Client: The target is an MmcQ/YjbR family DNA-binding protein from Actinomycetota, possibly just one domain of it.

Target sequence: MVTWQRVAEIARELPEIEETTSWGRPSFAVRGKKFAGLSTRHDGAMWTRCDREERPLLVASNPDAYRLTPHFEASPAFLLIWLEHIDEDEVRERLIDAWLIQAPKRLAAQHDFD

Starting minibinder: SFFGEEELEKLLKEIMEYMKWMIETMKEGMELFEEKLKQIEDPEEKEEFERQFAKEFARDVADFLEDVLDILKDNQ

Here is the predicted structure of the unmutated complex.
């Protein structure tokens, strides 16, 4: 279980982080490209950008945390995450992966997260 | 199907479900905006808040439309 406040603290550690909004809820971007935010429709959930091929694997690995509604299945660029069922280490990994998807390739190449 | 008609119908259904989800997301965003607006007493701050909301709403709509286009590209 992790709070949105803790998620936001972790996200602020990412390079060149930008705090903005999506539909009136907090979100994070890098170089103008949003990669994560608080869900507007699902209390206790956040969304992230997600690799299309990784998404079904993540859902299978932790189906309590990574649950997709039918309309999220139609948008394979996103993952919906229930914060009640995920820990900080896994949230950090999801945020790093989402940041890497949206960051310019040269900026991403300047950073090693492991 | 030789013409992929069943695949097209599935794609259209998925896009329709995504649009329904987005419509509900927009409604919730509008409700949040209205709640925050009620808490602002200064008329000049109200106008600035309304302008910022309109800018963010337009950007969020554009982001949504790009997602729909990406879905269509991914299913060519």

Where is the site?

Consultant: It spans the target's strand and loop from Thr20 to Arg25, along with Lys33, Lys34, Thr40, Arg41, Arg49, Arg52 and a stretch from His71 to Phe78. All structures and outcomes here come from computation, and none has been checked by experiment. The starting binder, our initial lead, has no reliably modelled placement on the target.

Client: What do the binder changes Glu17→Ala, Glu24→Met and Asp60→Glu do?

Consultant: That variant is predicted to bind worse. It removes two negative charges from the first helix and lengthens an acidic side chain in the second. Neither design has a dependable pose, so contacts offer no explanation.

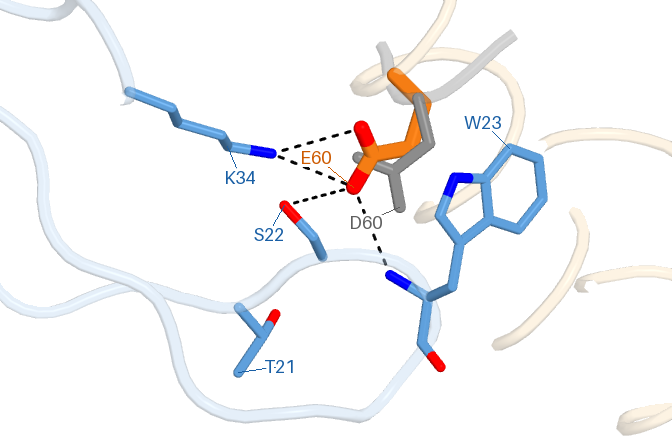
Asp60→Glu near target Trp23 and Lys34, with the old side chain gray, the new one orange and target residues blue. The close-ups each come from a single predicted structure, whose polar contacts are dashed; the text goes by what most predictions agree on, which may be fewer bonds.

Client: And Phe57→Asp with Arg59→Ser?

Consultant: By the model, this pair is less likely to bind. The second helix gives up an aromatic ring and a positive charge, but the placement remains too uncertain to say which matters.

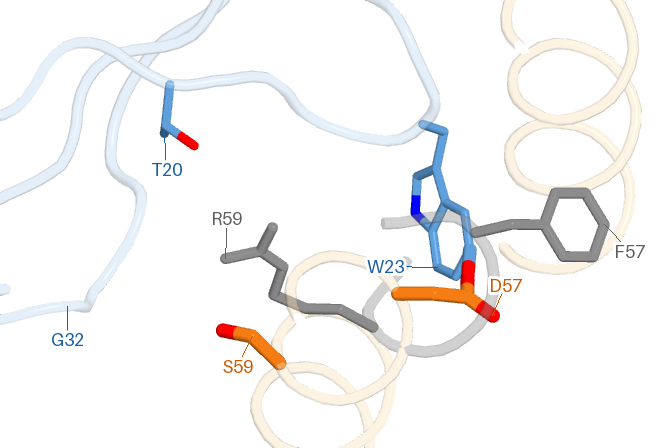
Arg59→Ser and Phe57→Asp with target Thr20, Trp23 and Gly32.

Client: How about Glu24→Tyr alone?

Consultant: Predicted binding is worse. An aromatic ring replaces an acid in the first helix, and the binder still finds no definite position, leaving the cause unclear.

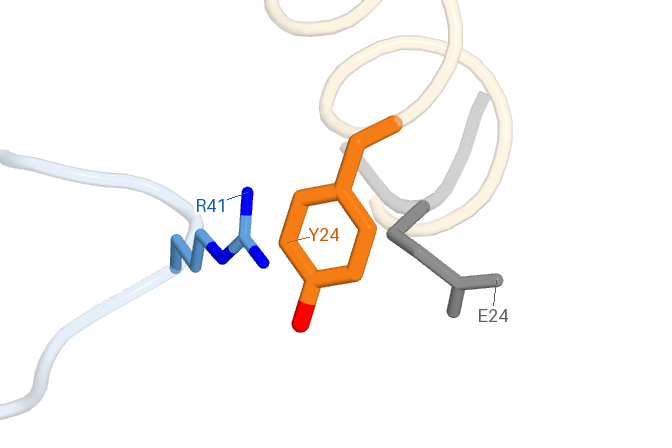
Glu24→Tyr beside target Arg41.

Client: What comes of Asp67→Gln?

Consultant: It is less likely to bind, by the model. Removing a negative charge could hurt against such a basic site, though without a trustworthy pose that is a guess. The starting design remains the current lead.

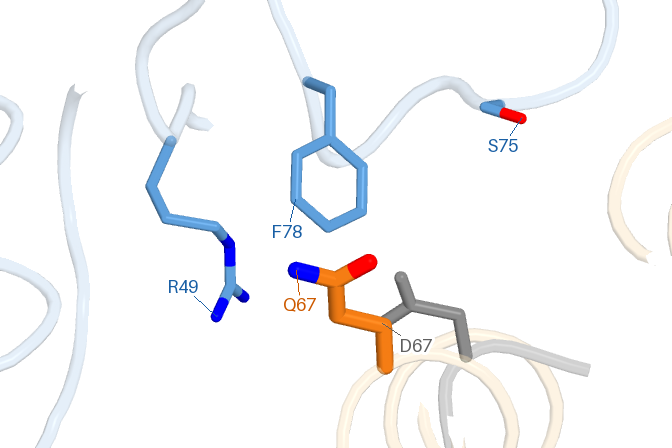
Asp67→Gln with target Arg49, Ser75 and Phe78.

Client: What about Glu31→Lys and Glu56→Asp?

Consultant: This variant is predicted to bind better and becomes the current lead. The binder now settles into a definite pose. Yet Lys31, in the first helix, has no consistent partner on the target, and Asp56, in the second, only grazes target Thr21. Those contacts don't account for the gain.

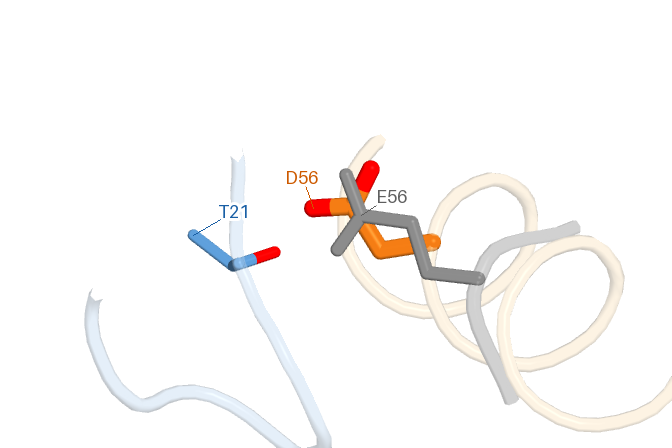
Glu56→Asp beside target Thr21.

Client: Suppose we add Thr25→Asn and Gly29→Ala.

Consultant: The model finds that more likely to bind, so both carry forward. Binder Thr25 rests against target Trp23 and Thr40; Asn25 keeps the Trp23 contact and hydrogen-bonds to Thr40. Ala29 puts a methyl group against Trp23, which glycine hardly reaches, and alanine also favors a helix. Either change could contribute, even though binder Leu32 loses contact with target Arg25.

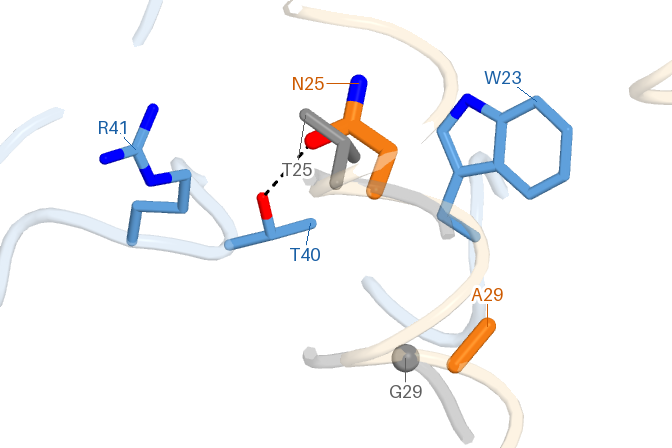
Thr25→Asn and Gly29→Ala with target Trp23, Thr40 and Arg41.

Client: How do Glu17→Asn and Glu24→Asp fare?

Consultant: Predicted binding is about the same, and neither is kept. Binder position 17 lies against target Ala74 with either side chain. Asp24 stays against target Arg41 and adds a salt bridge, but that brings the pair no net benefit.

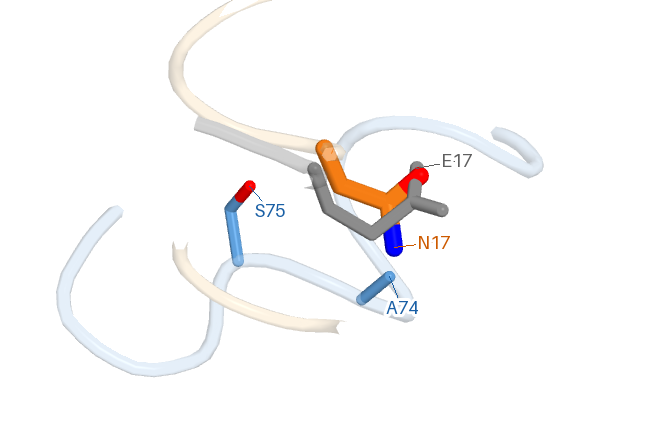
Glu17→Asn near target Ala74 and Ser75.

Client: And Glu28→Asp by itself?

Consultant: It is predicted to bind better, making it the current lead. Binder Glu28 has no lasting target contact, whereas Asp28 forms a salt bridge with target Arg41. The shorter, less flexible side chain probably holds its charge in a more useful place.

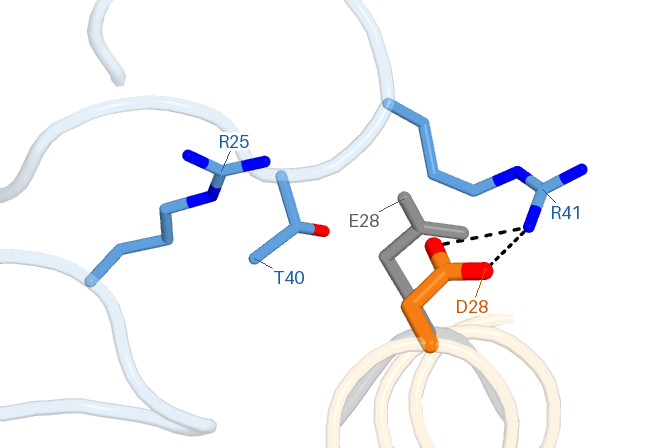
Glu28→Asp with target Arg25, Thr40 and Arg41.

Client: What happens with Tyr18→Met, Glu24→Trp and Ile71→Val together?

Consultant: The variant is more likely to bind, by the model, and all three are retained. Trp24 gives up glutamate's salt bridge to target Arg41 but lays its broad ring against both Arg41 and Thr40. Meanwhile, binder Asp28 switches its salt bridge from Arg41 to target Arg25. Met18 loses tyrosine's packing against target Phe78 and just brushes Ser75, while Val71, like isoleucine, scarcely meets target Arg52.

Trp24's wider contact is a plausible contributor, but it isn't isolated. Tyrosine there did worse in the starting design, so an aromatic ring alone is no guarantee.

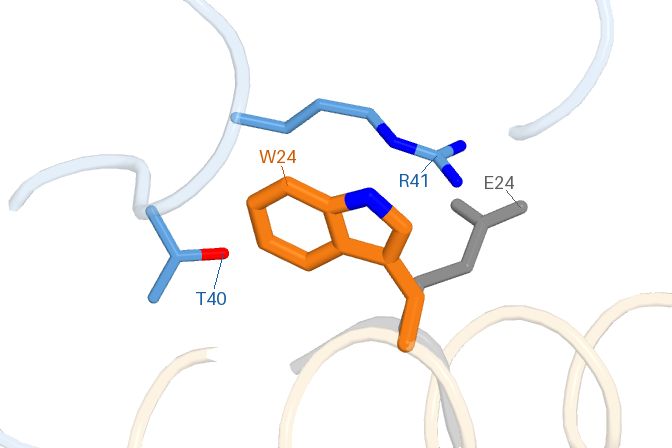
Glu24→Trp beside target Thr40 and Arg41.

Client: What of Glu14→Thr with Asp60→Ser?

Consultant: Predicted binding is far worse. Thr14 contacts target Ala74, giving up glutamate's salt bridge with Arg52 and its packing against Pro76. Ser60 still touches target Trp23 and hydrogen-bonds to its backbone, but loses the Lys34 salt bridge and the Ser22 contact.

Elsewhere, binder Asp70 loses its bridge to target Lys33, Arg59 its hydrogen bond to target Thr21, and Glu17 its packing against target His71. Binder Asp56 gains hydrogen bonds to target Thr21 and the Gly24 backbone, which apparently cannot compensate. The current lead stands.

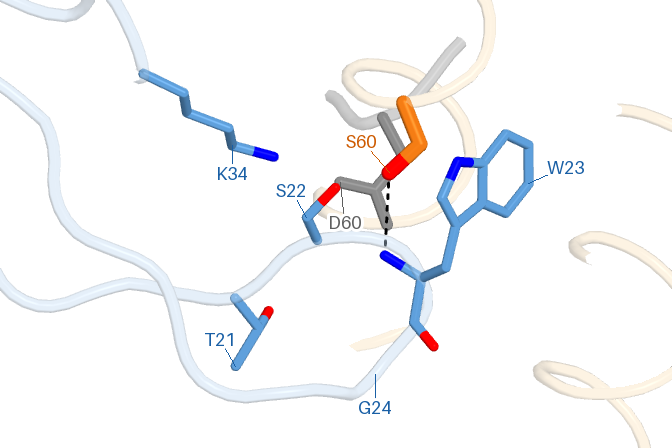
Asp60→Ser with target Ser22, Trp23 and Lys34.

Client: How about Trp21→Asn and Met26→Ala?

Consultant: This one is predicted to bind better and takes over as the current lead. Binder Trp21 packs against target Arg41, His71 and Phe72. The smaller Asn21 still touches His71 and hydrogen-bonds to both it and Arg41, so this polar spot may suit an amide better than a bulky ring. Ala26 maintains methionine's contact with target Trp23. The two contributions can't be separated.

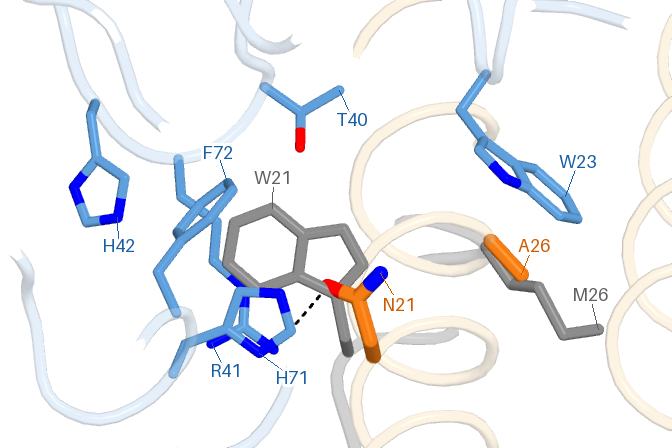
Trp21→Asn and Met26→Ala with target Trp23, Arg41, His71 and Phe72.

Client: And Glu14→Met with Asn25→Gly?

Consultant: By the model, it is much less likely to bind, so both are dropped. Met14 keeps the contact with target Pro76 but cannot form a salt bridge with Arg52. Gly25 loses the hydrogen bond to target Thr40 and makes only slight contact with it and Trp23. Binder Asn21 also stops packing against target His71. Glycine may both leave a gap and loosen the helix.

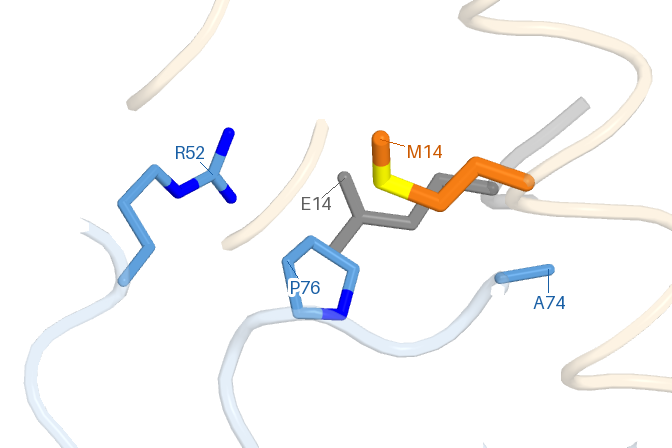
Glu14→Met with target Arg52, Ala74 and Pro76.

Client: What do Asn21→Asp and Asn25→Asp do?

Consultant: They are predicted to bind worse, and the asparagines stay. Asp21 turns the hydrogen bond with target Arg41 into a salt bridge and still hydrogen-bonds to His71, though it no longer packs against it. Asp25 keeps asparagine's contacts with target Trp23 and Thr40. These contacts explain little; perhaps partly burying two charges close to binder Asp28 costs more than the bridge returns.

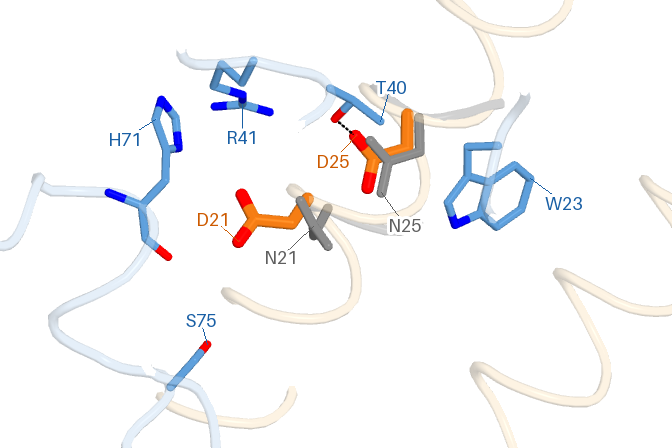
Asn25→Asp and Asn21→Asp with target Trp23, Thr40, Arg41 and His71.

Client: What about Ala29→Leu?

Consultant: The model finds it about equally likely to bind. Both side chains lie against target Trp23, and the extra bulk gains no new partner. Alanine appears sufficient and is kept.

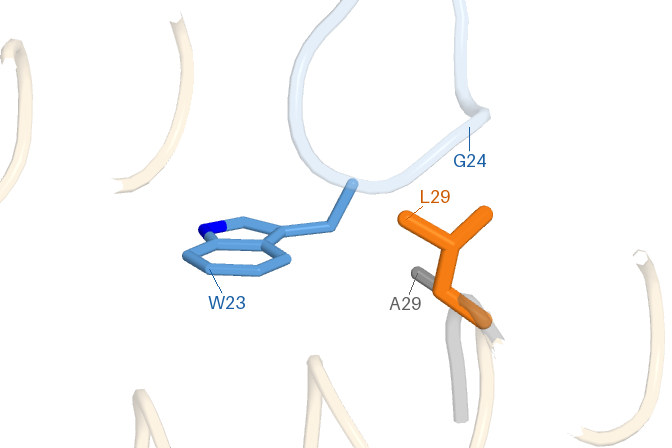
Ala29→Leu near target Trp23 and Gly24.

Client: How do Asp56→Met and Asp63→Ile turn out?

Consultant: The variant is predicted to bind far worse, and it no longer has a reliable pose. In the current lead, Asp63 packs against target Lys34 and forms a salt bridge with it, while Asp56 only skims target Thr21. Isoleucine cannot pair with lysine's charge, which is a plausible cause, but the change at 56 may matter too. Neither is adopted.

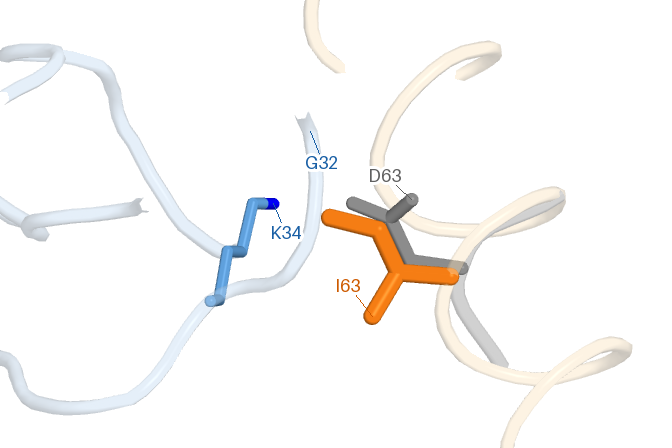
Asp63→Ile near target Gly32 and Lys34, with the variant laid onto the earlier design's pose.

Client: And Asn25→Val with Asp56→Gln?

Consultant: That pair is far less likely to bind, by the model, and is set aside. Val25 packs against target Trp23, Thr40 and now Arg41, but cannot supply the hydrogen bond to Thr40. Gln56 touches target Thr21 as lightly as aspartate does, yet nearby binder Arg59 loses its hydrogen bonds to target Thr20 and Thr21. Asp56 might help position that arginine, though this variant can't establish it.

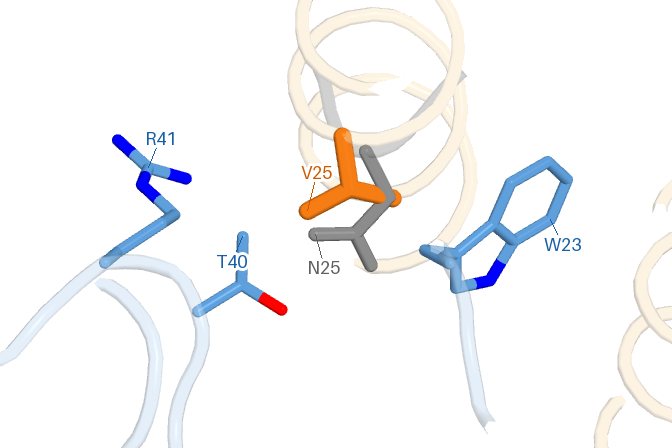
Asn25→Val with target Trp23, Thr40 and Arg41.

Client: What happens with Glu14→Lys and Glu17→Leu?

Consultant: Predicted binding is essentially unchanged, so the current lead holds. Lys14 exchanges the Arg52 salt bridge and Pro76 contact for packing against target Ala74. Leu17 stays against Ala74 but loses target His71, hydrogen bond included. Binder Met18 and Asp67 gain contacts with target Ala74 and Phe78, respectively, while binder Asp63 stops packing against target Lys34 and Asp70 loses its bridge to target Lys33.

The Arg52 bridge therefore looks dispensable, at least here. That suggests the earlier large setbacks involving position 14 owe something to the accompanying changes at 60 and 25.

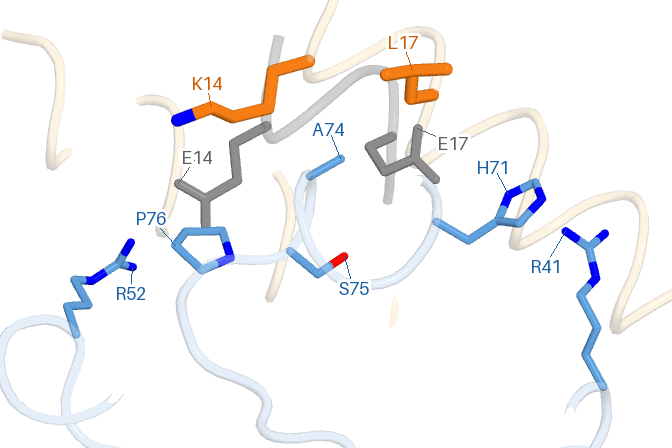
Glu14→Lys and Glu17→Leu with target Arg52, His71, Ala74 and Pro76.

Client: And Lys46→Arg?

Consultant: It is about as likely to bind as the current lead, by the model. This position in the second helix has no persistent target contact with either residue, and the charge is unchanged. Lysine stays.

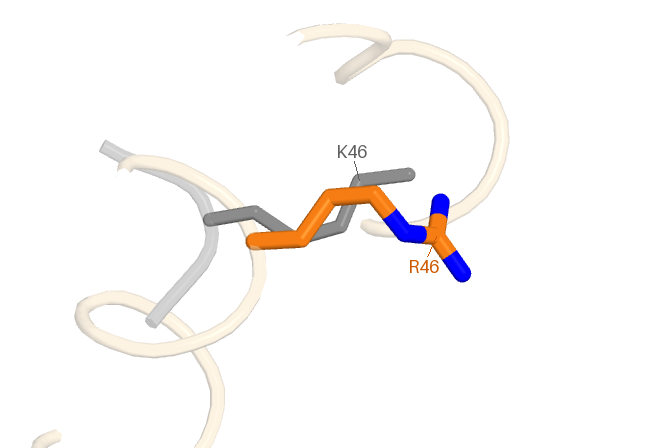
Lys46→Arg, with no target residue close enough to be drawn.

Client: Which design is best overall?

Consultant: The lead that gained Trp21→Asn and Met26→Ala. It is predicted to bind far better than the start, with a confidently modelled interface.

Final sequence: SFFGEEELEKLLKEIMEMMKNMIWNAKDAMKLFEEKLKQIEDPEEKEEFERQFAKDFARDVADFLEDVLDVLKDNQ

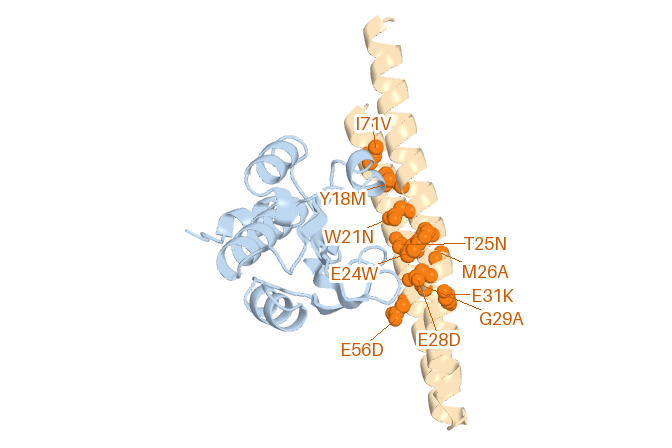
The whole final complex, target pale blue and binder pale orange, with side chains that differ from the start as orange spheres.

Client: So what does this target want from a binder?

Consultant: The predictions favor enclosing target Trp23 with both helices, using binder Met22, Asn25, Ala26, Ala29, Phe57 and Asp60. Small side chains suffice at 26 and 29. In the first helix, they favor neutral amides at 21 and 25, hydrogen-bonding to target Arg41, His71 and Thr40. The best design also has a broad ring at 24 against Thr40 and Arg41, and a short acid at 28 paired with target Arg25.

In the second helix, the model favors acids facing the target's basic residues: Asp60 and Asp63 to Lys34, Glu66 and Asp70 to Lys33, and Asp67 to Arg49. Binder Arg59 adds hydrogen bonds to target Thr20 and Thr21. Binder Glu14 and Glu17 reach target Arg52 and His71 but seem more replaceable.

The predictions argue against removing the acids at 56, 60 or 63, putting glycine or valine at 25, or making both 21 and 25 acidic. Each of those warnings comes from paired changes, so the blame on any single position remains uncertain.